Side-chain edits in a minibinder for GrpE

The target was the nucleotide exchange factor GrpE from Hyphomicrobiales.

Target sequence: MMADGAEPKNVEAVLLDLALEGWRFQKLFARAMTKLDAGEALRFANQHRYFVRRIGESLQSVGIRLENVEGEPYDAGSAVTAINIADFEPDDELVVDQMIEPIVMNAAGLLRPGTVTLRKAGQ

Starting binder sequence: MSEEERKQQEKDLEEILEILELMDKVGFDPEPLDEVFERALRHLEGSEDPIETLRRMVREDPISPQQELFVKLMIVMLQMAEFRRRS

This is the structural model for those sequences.
Amino acid sequence: MMADGAEPKNVEAVLLDLALEGWRFQKLFARAMTKLDAGEALRFANQHRYFVRRIGESLQSVGIRLENVEGEPYDAGSAVTAINIADFEPDDELVVDQMIEPIVMNAAGLLRPGTVTLRKAGQ
Amino acid sequence: MSEEERKQQEKDLEEILEILELMDKVGFDPEPLDEVFERALRHLEGSEDPIETLRRMVREDPISPQQELFVKLMIVMLQMAEFRRRS
């Protein structure tokens, strides 16, 4: 009968879900803007920037911080998992190509490592 | 990425654009959103069913149309998270 007495959901788990899906939503938003003509893209660019800022500020007000390392050099000490690491040689210079899931921090430190794809630097 | 995956992504992106246009038309005001977000988190403390808890909030709390949209977006986000765990 354990299903009948299910424990209350941890608010932190709900916040993590919202952080990850909010991240995915803003990424879809950004991709959608690349499909628009210049006038339409400009109209929604402010809404995208605003959405990203507000989600981040709302999460931060309860101790959750998202970090985006897209475009930065890949360092094996980074708090990310690279899903395509096997495509590269150990000596390759790599940068984060896409951040699929952000790095999530709370007051205690790293809550969840991010998930990324990599590319060779200069590509 | 297959052509089918690309077409599905384009379809998903168009749906997001429609949601974003609705947000723009309703008047996306940042001040009330901070308040409604904090209230939603209070409702979620000890909740056994976060989605139903937020639905109840939409039905019962005095919230503006913009706040209602934001809480409904939270509901959709939680539904997507659940869907991903099952996929």
């Amino acid at each position: 009968m354990m299903a009948d007495g299910a424990e209350p959901k941890n608010v932190e788990a709900v916040l993590l879900d919202l952080a990850l899906e909010g991240w995915r939503f803003q990424k879809l938003f950004a991709r959608a803007m690349t499909k628009l003509d210049a006038g339409e893209a400009l109209r929604f660019a402010n809404q995208h920037r605003y959405f990203v800022r507000r989600i981040g500020e709302s999460l931060q007000s309860v101790g959750i911080r998202l970090e985006n390392v897209e475009g930065e050099p890949y360092d094996a000490g980074s708090a990310v998992t690279a899903i395509n690491i096997a495509d590269f040689e150990p000596d390759d210079e790599l940068v984060v190509d896409q951040m699929i899931e952000p790095i999530v921090m709370n007051a205690a430190g790293l809550l969840r490592p991010g998930t990324v794809t990599l590319r060779k630097a200069g590509q | 990425m297959s052509e089918e995956e690309r077409k599905q992504q384009e379809k998903d992106l168009e749906e997001i654009l429609e949601i974003l246009e609705l947000m723009d038309k309703v008047g996306f005001d940042p001040e009330p959103l901070d308040e409604v977000f904090e209230r939603a988190l209070r409702h979620l403390e000890g909740s056994e069913d976060p989605i139903e808890t937020l639905r109840r909030m939409v039905r019962e709390d005095p919230i503006s149309p913009q706040q209602e949209l934001f809480v409904k977006l939270m509901i959709v986000m939680l539904q997507m998270a659940e869907f991903r765990r099952r996929s």

However plausible, the structures and binding effects described here were computed, not measured.

The first step put valine in place of the binder's Arg85, and the variant was predicted to be a far weaker binder than the starting design. Arg85, on helix 4, had formed a salt bridge with the target's Asp17. Valine is short and uncharged, and losing that pairing may be why no reliable bound arrangement emerged. The starting design remained the incumbent, the best so far and the basis for the next edit.

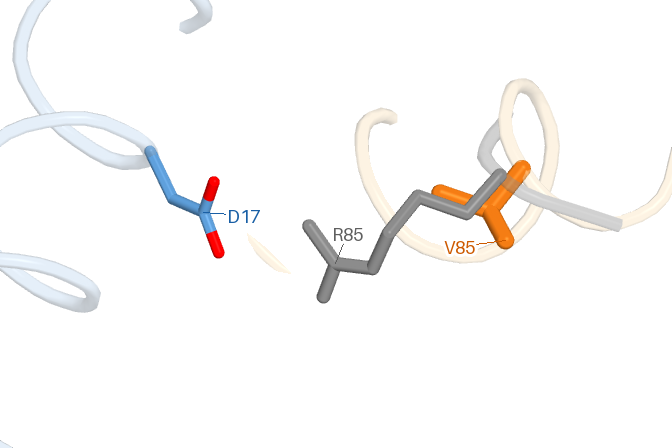
Valine (orange) in place of Arg85 (gray), with the target's Asp17 (blue). In every panel, a dashed line is a polar contact in that particular model; the description keeps to bonds found in a majority of the models.

With tyrosine in place of the neighbouring Arg84, the modelled interaction lost a great deal of strength against the incumbent. The arginine had rested against the target's Glu21 and Arg24, pairing with the former despite the like charge of the latter. The variant could not be placed with confidence, which suggested that the salt bridge outweighed any repulsion.

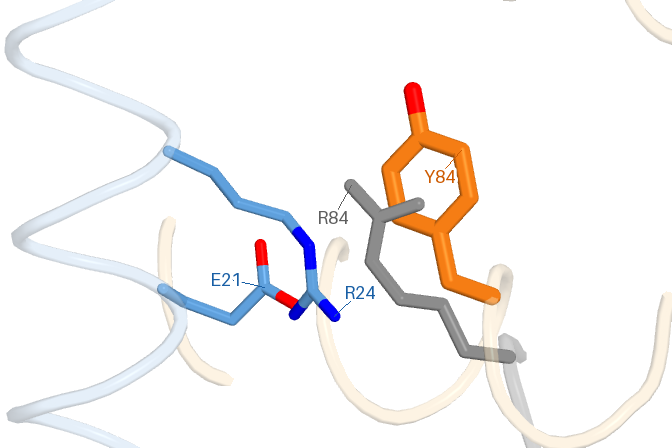
Tyrosine in place of Arg84, with the target's Glu21 and Arg24.

Tyrosine in place of Met74, also on helix 4, was predicted to be strongly destabilizing for binding. The flexible methionine had lain against the target's Leu18. A rigid ring with a polar tip may have fitted poorly there, though the modelled complex was too uncertain to show it.

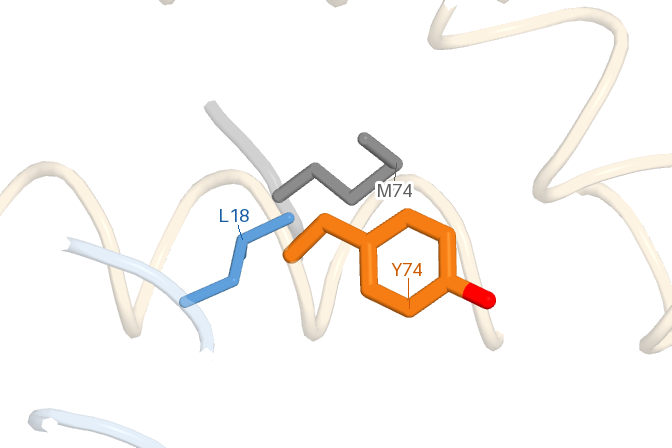
Tyrosine in place of Met74, with the target's Leu18.

Next came phenylalanine in place of Met77, and predicted binding was greatly enhanced. From helix 4, the ring touched the same target residues as the methionine had: Leu18, Glu21, Gly22 and Phe25. Glycine has no side chain, so the ring plausibly filled the space above Gly22 more completely. Elsewhere, a few contacts fell away while the binder's Leu33 and Asp34 gained a hold on the target's Tyr50. This variant became the incumbent.

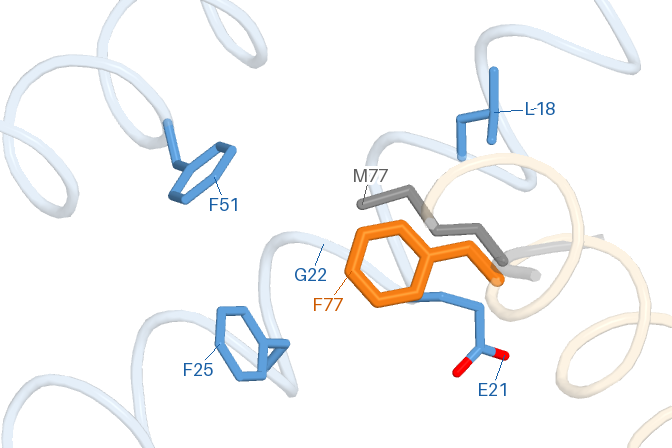
Phenylalanine in place of Met77, with the target's Leu18, Glu21, Gly22, Phe25 and Phe51.

As a result of putting glutamate in place of Ala81, computed affinity fell sharply. This helix 4 alanine had sat against the target's Asp17 and Glu21. No dependable complex was found, perhaps because glutamate brought both bulk and negative charge next to two acids.

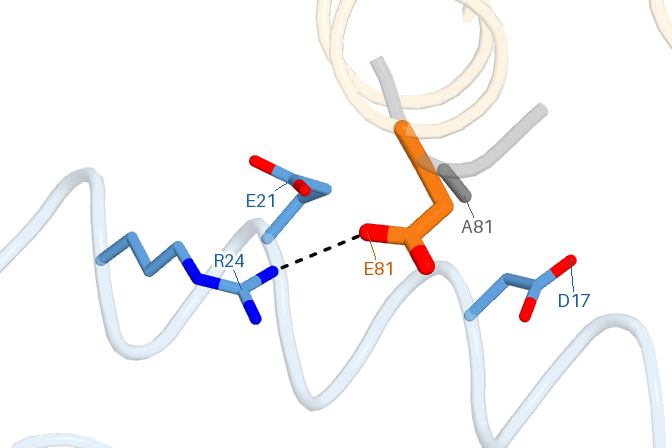
Glutamate in place of Ala81, with the target's Asp17, Glu21 and Arg24.

The variant with lysine in place of Arg84 was predicted to bind far more weakly than the incumbent. Lysine kept the salt bridge to the target's Glu21 and stayed near the like charge of Arg24, but no longer nestled against that residue. The binder's Ala81 also lost touch with Glu21. Positive charge alone was apparently insufficient, and together with the tyrosine result this pointed to a need for arginine's broad, flat charged group.

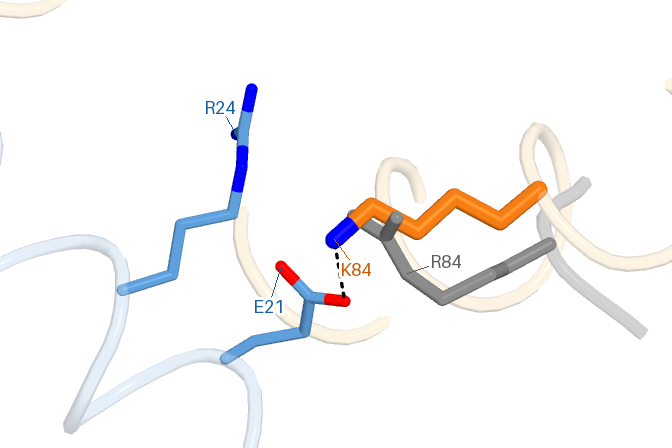
Lysine in place of Arg84, with the target's Glu21 and Arg24.

With leucine in place of Phe37, on helix 2, the predicted interaction lost strength. The ring had reached the target's Leu15, Arg54 and Ser58, whereas leucine met Ser58 and Val62. The binder shifted, and its Phe28, Leu33 and Asp34 each lost a contact with the target's Tyr50. The larger side chain may have helped keep this stretch seated.

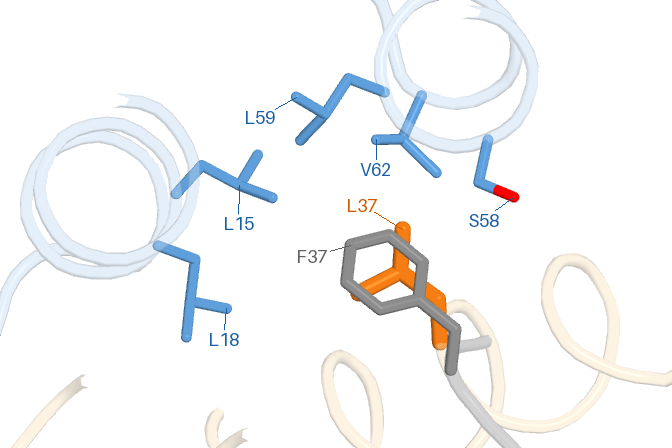
Leucine in place of Phe37, with the earlier binder overlaid on the new pose and the target's Leu15, Ser58 and Val62 shown.

Threonine in place of Ile16, on helix 1, came out as strongly destabilizing for modelled binding. Isoleucine had leaned on the target's Phe25, but threonine found no consistent partner, and the binder's Leu73 parted from the target's Phe51. A smaller, more polar side chain probably covered this aromatic surface less well.

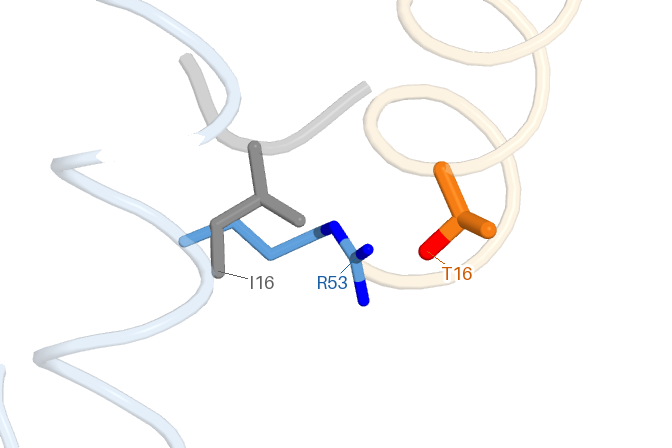
Threonine in place of Ile16, with the earlier binder overlaid on the new pose and the target's Arg53 shown.

The next step put glutamate in place of Asp34, on helix 2, and predicted binding was diminished. Aspartate had hydrogen bonded to the target's Tyr50 and formed salt bridges with Arg53 and Arg54. Glutamate kept only the Arg54 bridge and came near the target's negatively charged Glu57. Its extra length seemed to carry the same charge to a less suitable spot.

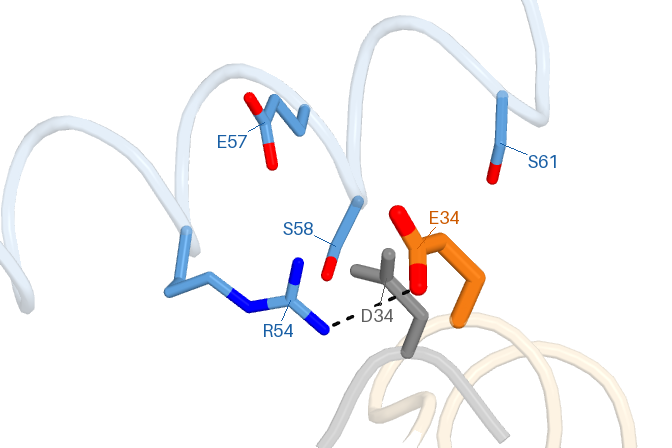
Glutamate in place of Asp34, with the earlier binder overlaid on the new pose and the target's Arg54 and Glu57 shown.

With threonine in place of Pro50, on helix 3, computed affinity roughly held. Proline had touched the target's Lys9 and Val14, and threonine kept only Val14. Nearby binder residues let go of the target's Pro8 and Lys9, while helix 1 gained contacts with the target's Phe25 and Leu28, possibly in compensation. The edit was not carried forward.

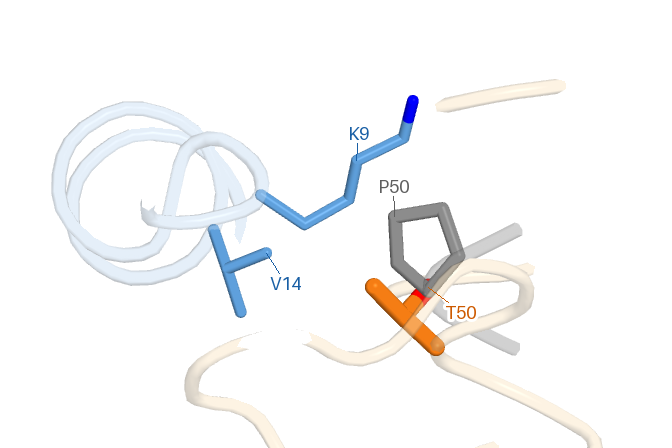
Threonine in place of Pro50, with the target's Lys9 and Val14.

The variant with histidine in place of Phe77 was a far weaker predicted binder than the incumbent. Phenylalanine had covered the target's Leu18, Glu21, Gly22 and Phe25, while the smaller, more polar histidine left the binder's position unresolved. Taken with methionine's result, this suggested that the site favored a side chain both aromatic and hydrophobic.

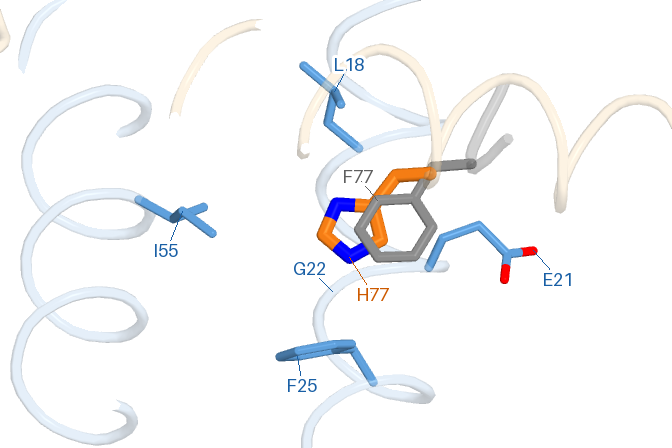
Histidine in place of Phe77, with the target's Leu18, Glu21, Gly22 and Phe25.

With glutamine in place of Ala81, the modelled interaction lost much of its strength. Where alanine had fitted against the target's Asp17 and Glu21, glutamine gave no trustworthy arrangement. Since it is neutral and about as large as glutamate, size was the simplest explanation for both results.

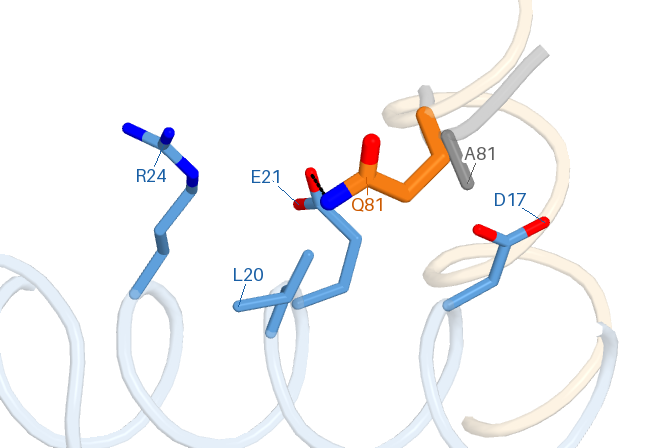
Glutamine in place of Ala81, with the target's Asp17, Leu20, Glu21 and Arg24.

Isoleucine in place of Pro50 was predicted to destabilize binding severely. Proline had lain beside the target's Lys9 and Val14, but the variant's contacts could not be read reliably. Threonine, which also branches near the backbone, had been tolerated, and the contacts did not explain the difference.

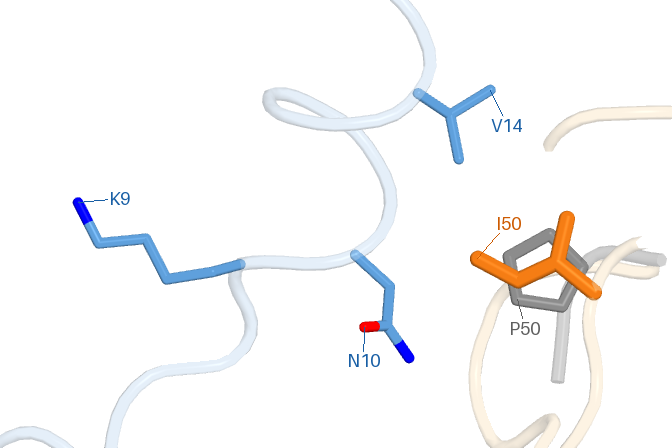
Isoleucine in place of Pro50, with the target's Lys9, Asn10 and Val14.

One step combined arginine in place of the binder's Glu21 with leucine in place of its Phe70, and predicted binding was enhanced. On helix 1, the glutamate had lacked a regular partner, whereas arginine formed a salt bridge with the target's Glu40 and lay against Phe44. On helix 4, leucine kept phenylalanine's contact with the target's Phe51 but dropped Tyr50. The binder's Glu38 also gained a salt bridge to the target's Arg54. Neither edit was tried alone, so neither could take the credit, and both entered the incumbent.

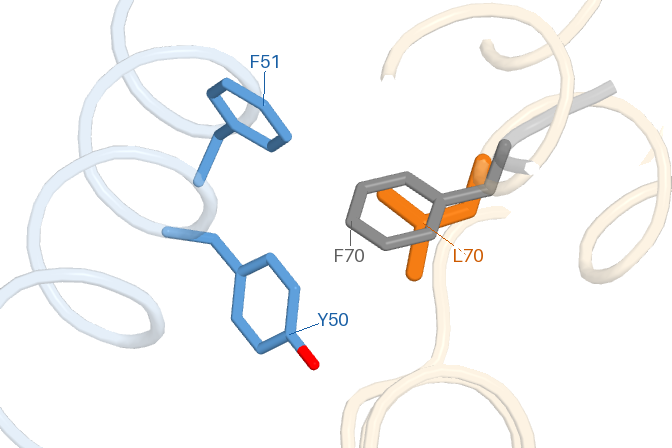
Leucine in place of Phe70, with the target's Tyr50 and Phe51.

As a result of putting phenylalanine in place of the binder's Leu20, computed affinity increased. From helix 1, leucine had touched the target's Phe29, Phe44 and Gln47. Phenylalanine kept these, reached His48 and added a backbone hydrogen bond with Gln47. The larger ring probably suited these aromatic surroundings, and the variant became the incumbent.

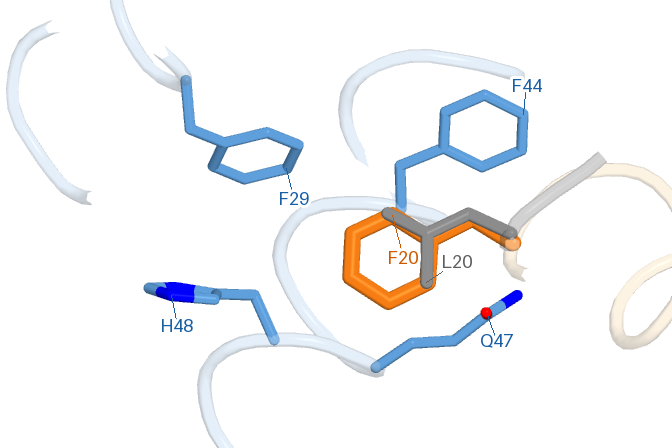
Phenylalanine in place of Leu20, with the target's Phe29, Phe44, Gln47 and His48.

The variant with leucine in place of Gln9 and aspartate in place of Leu78 was predicted to be a far weaker binder. Gln9, on helix 1, had touched the target's Leu28, and Leu78, on helix 4, had covered the target's Val14 and Leu18. No convincing complex emerged. Pressing a charge against that hydrophobic pair was a likely cause, although the edits were not separated.

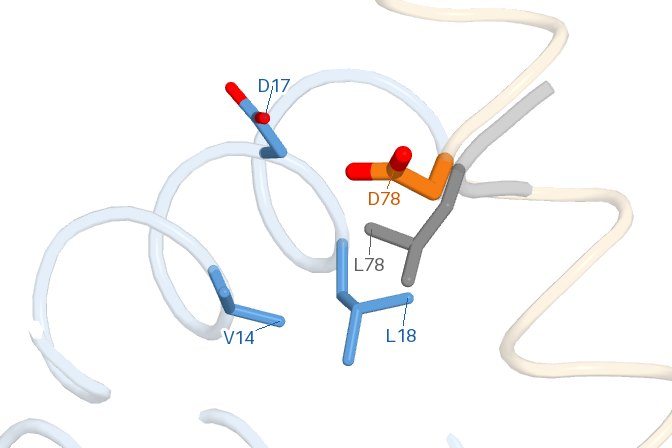
Aspartate in place of Leu78, with the variant overlaid on the earlier pose and the target's Val14, Asp17 and Leu18 shown.

With isoleucine in place of Phe20 and aspartate in place of Glu38, the modelled interaction lost strength against the incumbent. Isoleucine kept the target's Phe44 and picked up Phe25, but gave up Phe29, Gln47 and His48. On helix 2, aspartate preserved the salt bridge to the target's Arg54. That made the missing ring the likelier cause, though a paired edit could not establish it.

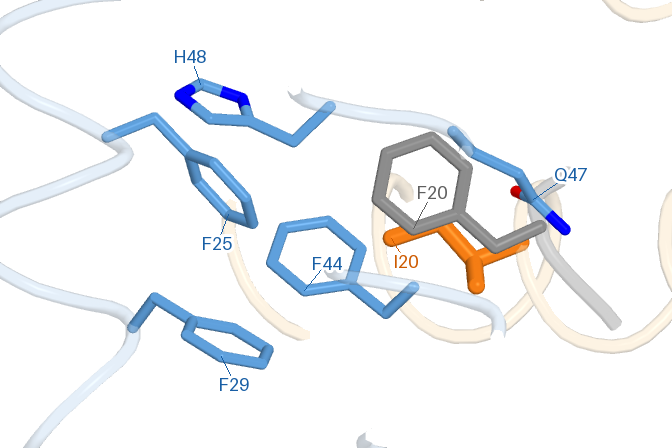
Isoleucine in place of Phe20, with the target's Phe25, Phe29, Phe44, Gln47 and His48.

The best design overall carried Phe20, Arg21, Leu70 and Phe77, and was predicted to bind far better than the starting design.

Final binder sequence: MSEEERKQQEKDLEEILEIFRLMDKVGFDPEPLDEVFERALRHLEGSEDPIETLRRMVREDPISPQQELLVKLMIVFLQMAEFRRRS

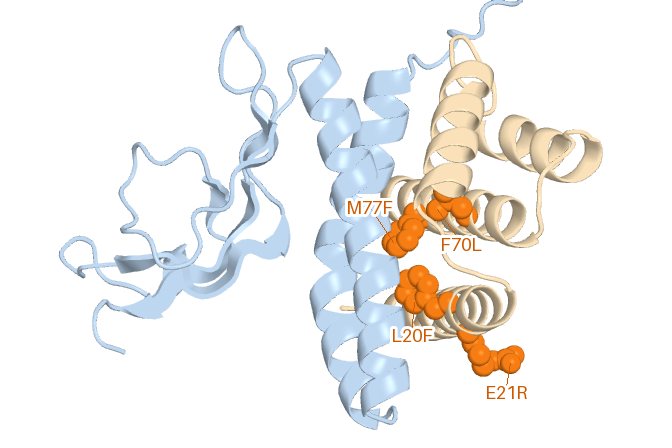
The final complex, with the target in pale blue, the binder in pale orange and the side chains that differ from the start as orange spheres.

Against this target, the predictions favored large hydrophobic rings at three binder positions: Phe77 over the target's Gly22 and Phe25, Phe20 among its Phe29, Phe44 and His48, and Phe37 beside its Leu15. They also favored keeping nonpolar Ile16 on the target's Phe25, Met74 on its Leu18 and, less certainly, Leu78 on its Val14 and Leu18. The binder's Arg21 and Leu70 were supported only as a pair.

Facing the target's acidic Asp17 and Glu21, the preferred binder offered Arg84 and Arg85, with a small alanine at 81. Its short Asp34 suited the target's Tyr50 and Arg54. The predictions argued against added bulk at binder position 81, polar replacements at 16 or 77, tyrosine at 74 and isoleucine at 50. Even swaps that kept the charge, lysine at 84 and glutamate at 34, cost predicted affinity, so a binder for this surface appeared to need side chains matched in shape as well as charge.